Engineer: A glycine sits in a short loop between two helices of our target, a helix-turn-helix protein from Bacteroidota.

The target sequence is: MANKSEEILYREMSEIDYLLILHIKELRIKKGITQLQLSQKMKLADGFVSKVETLSERAKYSIRHLPLLAKVLGVEIKDVIPSKSATYDLVVLTLRKTNKINNDGSISVKKVVEVINIEPANQLES

The starting minibinder, our first lead, is: SKEKLKKIKKKLLKRLEKMFNALIKKSGVNSEKVQEEYKIAVEFFKNNFKINVEEGGSEEKIEKEMDNFVDDIMDLLEKVVKEELAQ

The predicted pose of the binder on its target:
Amino acid sequence: MANKSEEILYREMSEIDYLLILHIKELRIKKGITQLQLSQKMKLADGFVSKVETLSERAKYSIRHLPLLAKVLGVEIKDVIPSKSATYDLVVLTLRKTNKINNDGSISVKKVVEVINIEPANQLES
Amino acid sequence: SKEKLKKIKKKLLKRLEKMFNALIKKSGVNSEKVQEEYKIAVEFFKNNFKINVEEGGSEEKIEKEMDNFVDDIMDLLEKVVKEELAQ
Repeated sequence: MANKSEEILYREMSEIDYLLILHIKELRIKKGITQLQLSQKMKLADGFVSKVETLSERAKYSIRHLPLLAKVLGVEIKDVIPSKSATYDLVVLTLRKTNKINNDGSISVKKVVEVINIEPANQLES
Repeated sequence: SKEKLKKIKKKLLKRLEKMFNALIKKSGVNSEKVQEEYKIAVEFFKNNFKINVEEGGSEEKIEKEMDNFVDDIMDLLEKVVKEELAQ
């Protein structure tokens, strides 16, 4: 039985890692591949891509994953790199974690995470 | 069965359409670009559904995977709408 809840979380991470996660998610969806399929095609744990894309967890792609992603997604390695440049070294994400609403309107036990703010973490604003 | 898979496909496509209509109603954004992205997203769904059927698995597994993919598509469409609002 699920109850509706809202939780505000903060996560510090490199901006380029954040941009990479967003970029790979878009590319994955446009290639018609689910999170599970990508994890399996990369020969990683079934939940790896899901944990990376959730953002509220510590998981992220590492450099060794970039050639795997290119191979599995059928793109050049340069296309795995985000086209948007990072402005900051580190950012703090403000995340809103709530319950998913099922198709019938009921409240799911499954959580969804939304990025509601991004701020530089370790750079002085000039 | 093929008949059950056709029903699942139609049900999920109808759910996607309902979610998209709710998105444009809530946001007030219904540009030509948003509509084009929706049409492309429907093609993403159809291609993924075909792949899941070809890879095999139970009808229950296919429905779960494709329902999750509808959520993925809606995340993409919500981003398009937010970018339109920022302009």

How do they meet?

Analyst: That glycine is target G32, and binder helices 2 and 3 lie against its loop and the flanking helices. All structures and outcomes here are computed predictions, with no experimental check.

Engineer: Is binding gained or reduced with the binder substitutions E65F and D67R?

Analyst: Greatly reduced, by prediction. On helix 3, E65 hydrogen-bonds to target T34 and rests against target L36, while D67 hydrogen-bonds to target N103. The mutant has no reliable placement, and either substitution could be responsible.

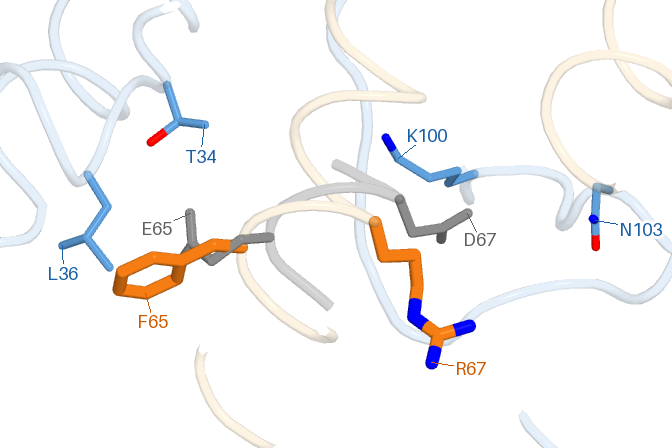
E65F and D67R near target T34, L36, K100 and N103, with old side chains gray, new ones orange and target residues blue. Each close-up shows one of several predicted models, with close polar atoms joined by dashes; a bond that most other predictions lack is treated as absent in the text.

Engineer: Predict the consequence of N52H and E55H for target engagement.

Analyst: Probably no change, so the lead stays. On helix 2, N52 only grazes target Q37, whereas H52 lies against target T34 and Q37. H55 gives up a hydrogen bond to that glutamine, so gain and loss may cancel.

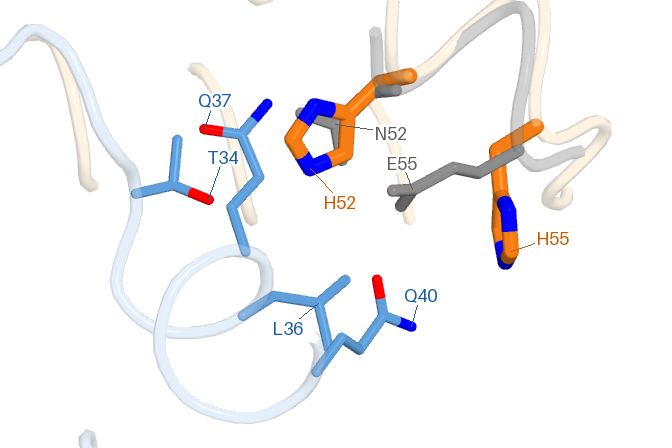
N52H and E55H near target T34, L36, Q37 and Q40, with the old binder overlaid on the new pose.

Engineer: Would the R15T, E55Q mutant outcompete the current lead?

Analyst: Yes, it is predicted to, and it becomes the lead. T15, on helix 1, keeps the hydrogen bond to target N103, while Q55 loses the one to target Q37. Binder F44 gains packing against target K31 and G32. Neither substitution can take the credit alone.

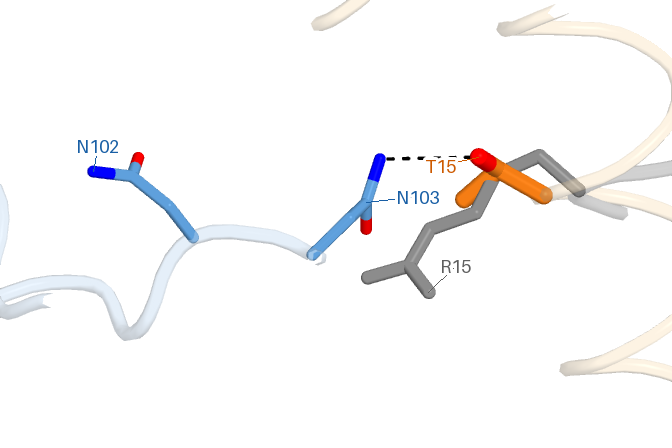
R15T beside target N102 and N103.

Engineer: Is binding gained or reduced with F69V and K79L?

Analyst: Predicted binding falls sharply. On helix 3, F69 covers target G32 and T34, and K79 forms a salt bridge with target E26. With both ring and charge removed, no dependable complex emerges.

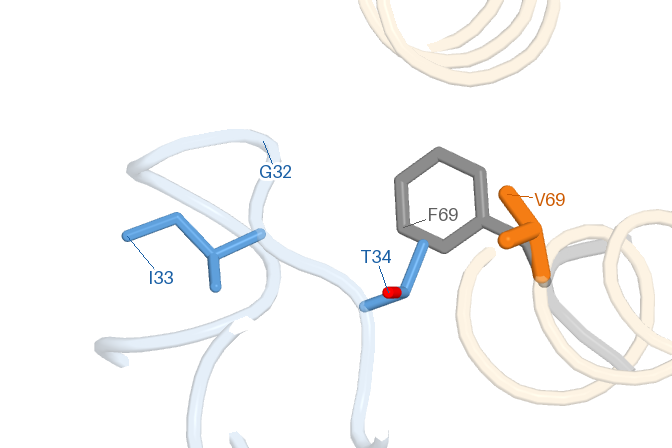
F69V overlaid on the earlier pose, beside target G32, I33 and T34.

Engineer: Predict what D72W does to engagement.

Analyst: Much weaker engagement is expected. D72, on helix 3, pairs with target R28 and touches target I29, though it sits near the like charge of target E53. The mutant cannot be placed confidently, perhaps because tryptophan adds bulk and removes the salt bridge.

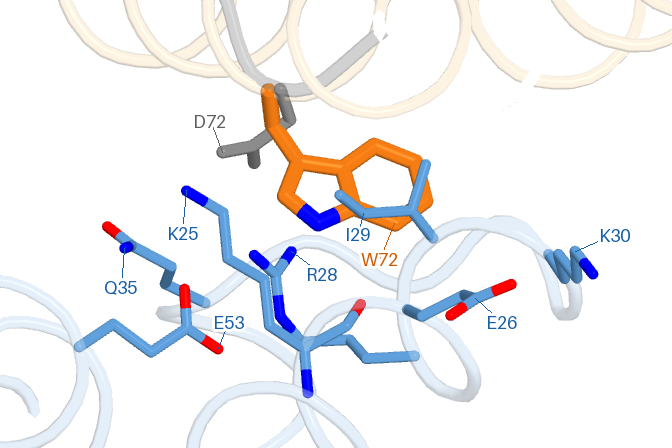
D72W overlaid on the earlier pose, near target R28, I29 and E53.

Engineer: Would K79L alone outcompete the current lead?

Analyst: No, it is predicted to lose badly. Lysine both lies against target E26 and pairs with its charge, whereas leucine makes no lasting contact. That pairing seems important, and its loss could explain the earlier double mutant without any help from F69V.

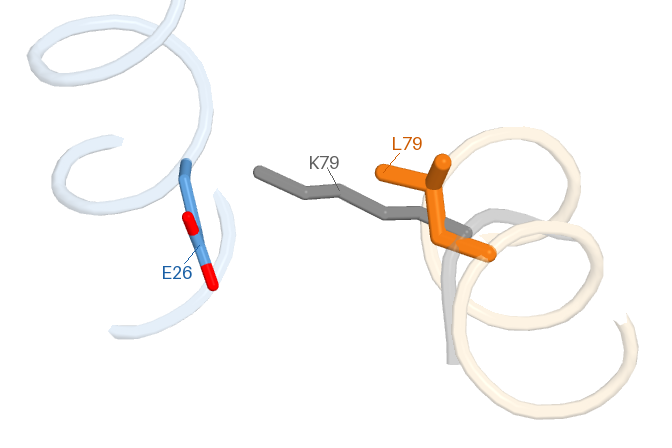
K79L beside target E26.

Engineer: Is binding gained or reduced when E65F joins F69V?

Analyst: Heavily reduced, in the prediction. In the lead, both residues touch target T34, with E65 also reaching target L36 and F69 target G32. The mutant's position is uncertain, and the two effects cannot be separated.

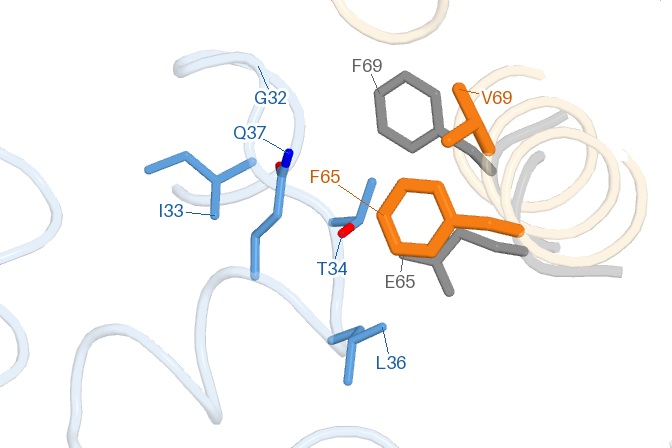
E65F and F69V near target G32, T34 and L36.

Engineer: What is the consequence of E65H for engagement?

Analyst: It is predicted to be far weaker. Histidine replaces the glutamate lying against target T34 and L36, and no credible binding mode remains. Both mutants carrying phenylalanine here also fare poorly, so a flexible acid may fit better than a ring.

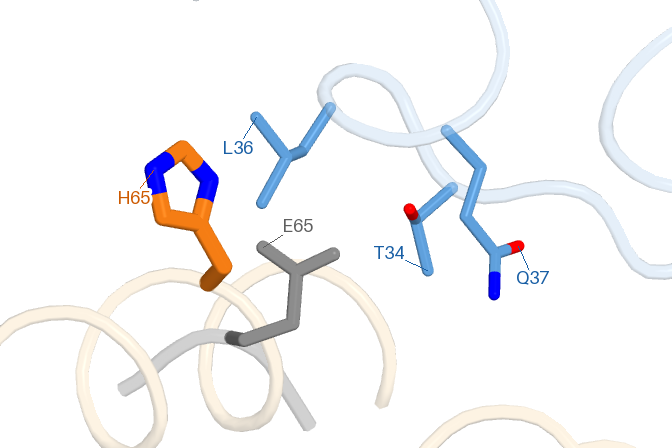
E65H beside target T34, L36 and Q37.

Engineer: Would the F69H, D75F mutant outcompete the current lead?

Analyst: No, it is expected to lose. H69 lets go of target G32 and T34. On helix 3, F75 touches target K25 and I29 but cannot keep aspartate's salt bridge to that lysine. Binder N48 also loses its hydrogen bonds, and the new packing apparently fails to compensate.

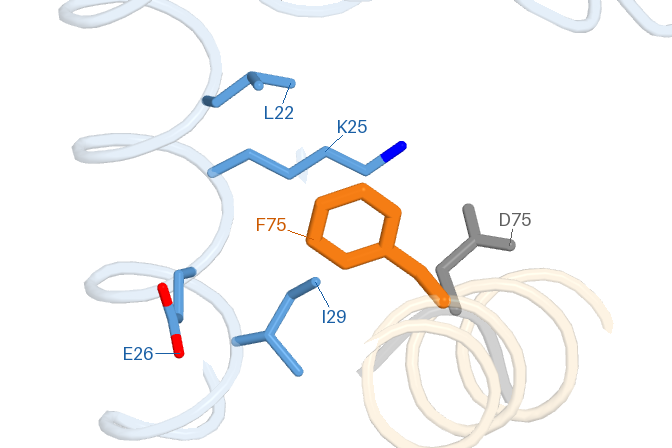
D75F near target L22, K25, E26 and I29.

Engineer: Is binding gained or reduced with T15E and G57M?

Analyst: A large gain is predicted, and both carry forward. E15 rests against target N103 instead of hydrogen-bonding to it. In a binder loop, M57 reaches target L36, where glycine makes no stable contact, although binder E65 loses touch with target T34. Covering the leucine plausibly helps, but neither substitution is tested alone.

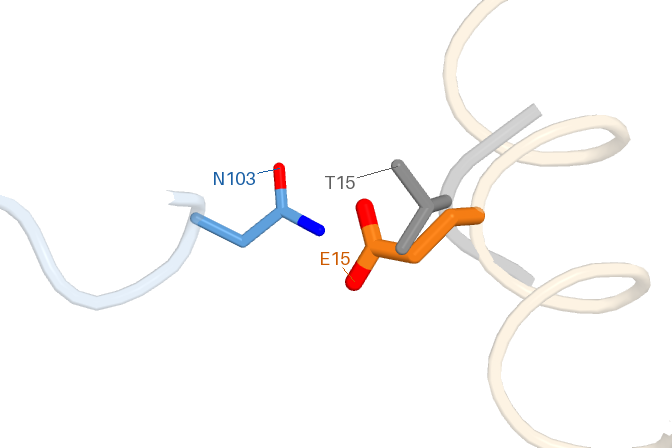
T15E beside target N103.

Engineer: Predict the consequence of E15L and F69H.

Analyst: Probably much weaker engagement. L15 still touches target N103. H69 keeps target T34 but loses target G32, and binder F44 leaves target K30. Phenylalanine may cover the glycine's exposed backbone better than polar histidine, though losing the acid at binder position 15 could also matter.

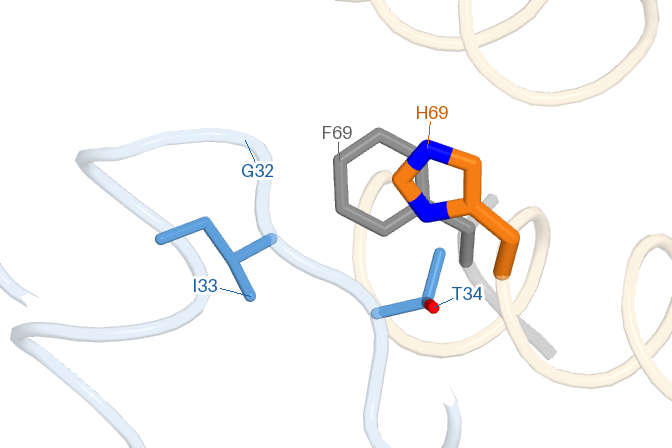
F69H beside target G32, I33 and T34.

Engineer: Would D72Y with D75Q outcompete the current lead?

Analyst: No, the prediction puts it far behind. The two aspartates pair with target R28 and K25, respectively. Neutral replacements cannot form those salt bridges, which may be why no trustworthy pose appears.

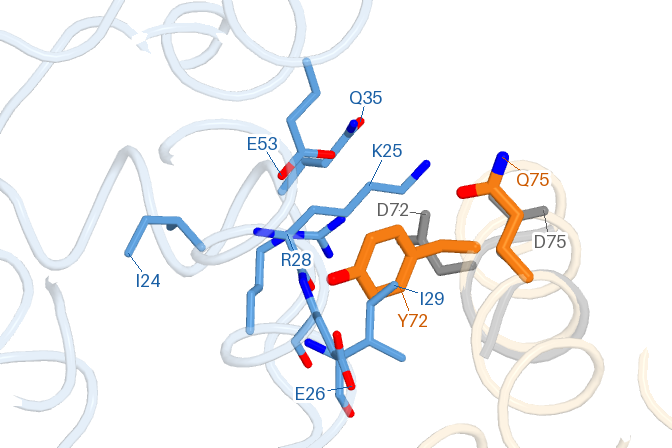
D72Y and D75Q overlaid on the earlier pose, near target K25, R28 and I29.

Engineer: Is binding gained or reduced with N52F?

Analyst: Gained, by prediction, making this the current lead. N52 has no persistent contact, while F52 spreads over target T34, L36 and Q37. Binder D67 also gains a salt bridge to target K110. Histidine, in the earlier double mutant, misses target L36, so a larger, more hydrophobic ring may suit this patch.

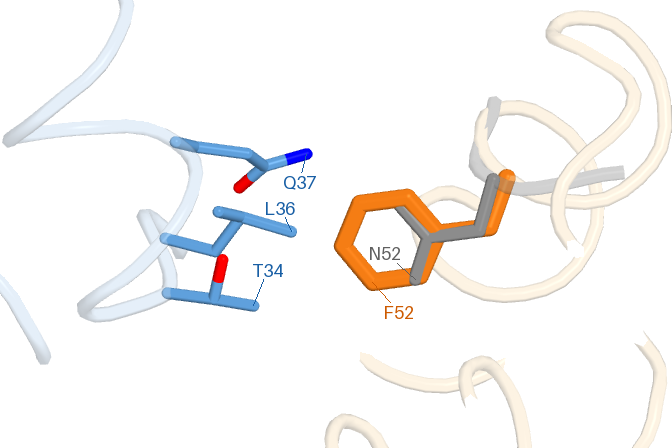
N52F beside target T34, L36 and Q37.

Engineer: Predict how N48L and M57R affect engagement.

Analyst: Expect it to be far weaker. N48, on helix 2, hydrogen-bonds to the target's G32 backbone and Q37, which a leucine side chain cannot do. Arginine brings charge where methionine covers target L36. Either could explain why the mutant has no clear placement.

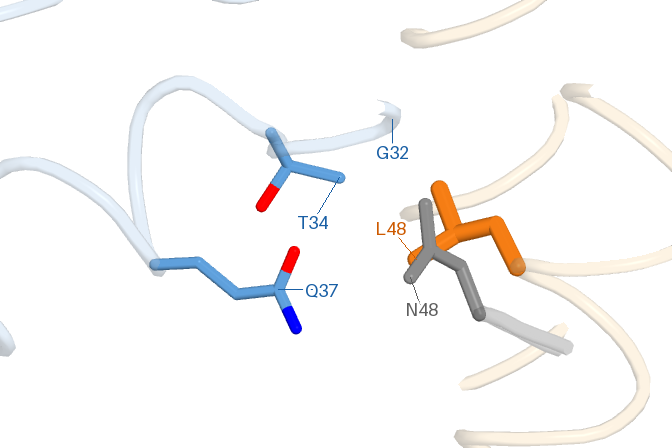
N48L beside target G32, T34 and Q37.

Engineer: Would the N48H, D72E mutant outcompete the current lead?

Analyst: No, it is predicted to lose by a wide margin. Histidine may disturb asparagine's hydrogen bonds to target G32 and Q37, while glutamate lengthens the acid facing target R28. Without a reliable pose, contacts cannot settle the cause.

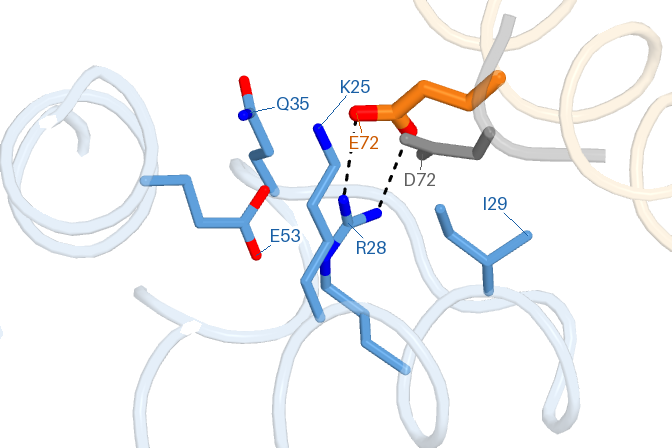
D72E near target R28, I29 and E53.

Engineer: Is binding gained or reduced with L76A?

Analyst: Neither; predicted binding is about the same, and the lead keeps leucine. L76, on helix 3, lies against target I29 and K30, while alanine only brushes the isoleucine. That packing seems to contribute little.

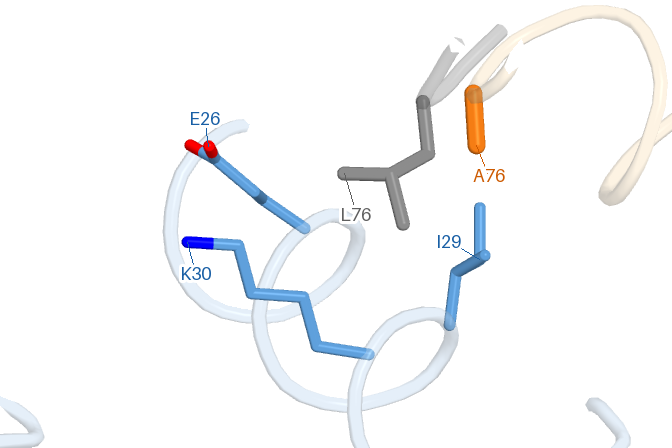
L76A beside target E26, I29 and K30.

Engineer: Predict the consequence of D67S and D72E.

Analyst: Probably weaker engagement. S67 loses the salt bridges to target K100 and K110. E72 keeps aspartate's contacts, including target R28, but binder D75 no longer pairs with target K25. Lost charge pairs are a plausible cause. Since E72 permits a defined complex here, N48H looks the likelier source of the earlier disruption.

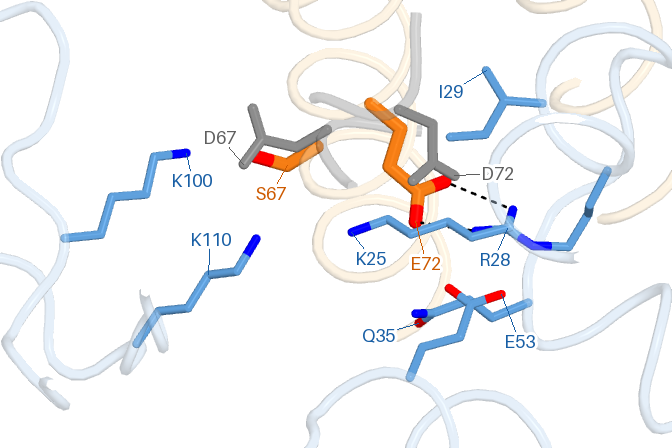
D72E and D67S near target K25, R28, K100 and K110.

Engineer: Would D72Q outcompete the current lead?

Analyst: No, it is expected to lose. Glutamine hydrogen-bonds to target R28 and Q35, still touches target I29 and avoids the like charge of target E53. The lost salt bridge appears to be worth more.

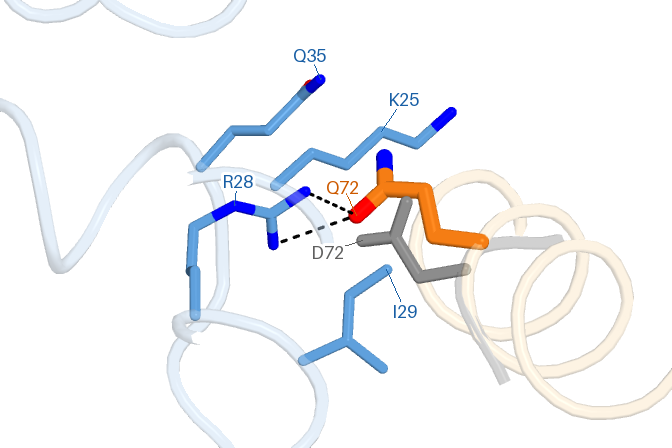
D72Q beside target K25, R28, I29 and Q35.

Engineer: Which design is best overall?

Analyst: The one carrying R15E, N52F, E55Q and G57M relative to the start, which it far surpasses in predicted binding: SKEKLKKIKKKLLKELEKMFNALIKKSGVNSEKVQEEYKIAVEFFKNNFKIFVEQGMSEEKIEKEMDNFVDDIMDLLEKVVKEELAQ

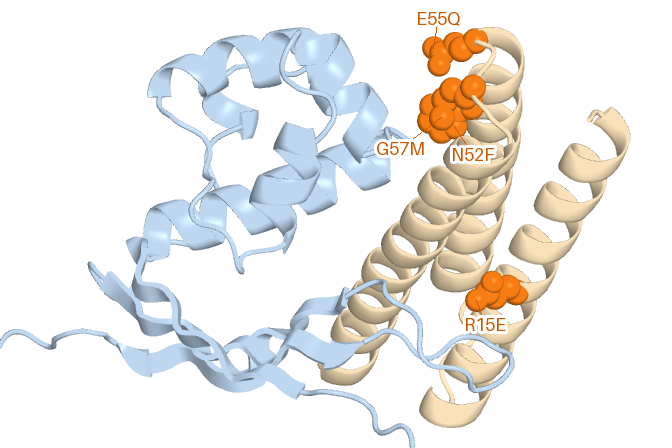
The final complex, with the target pale blue, the binder pale orange and side chains that differ from the start as orange spheres.

Engineer: What does this target want from a binder?

Analyst: The predictions favor hydrophobic cover around target L36, supplied by binder F52 and probably M57, with E65 alongside. At the target's G32 loop, they favor keeping the binder's F69 ring and N48 amide, though both are changed only in double mutants.

Along binder helix 3, they favor complementary charges: D72 for target R28 and K79 for target E26, and less certainly D75 for target K25 and D67 for target K100 and K110. Binder position 76 tolerates alanine. They argue against rings at binder positions 65 and 72, and against trading those salt bridges for neutral side chains, even ones that add packing or hydrogen bonds.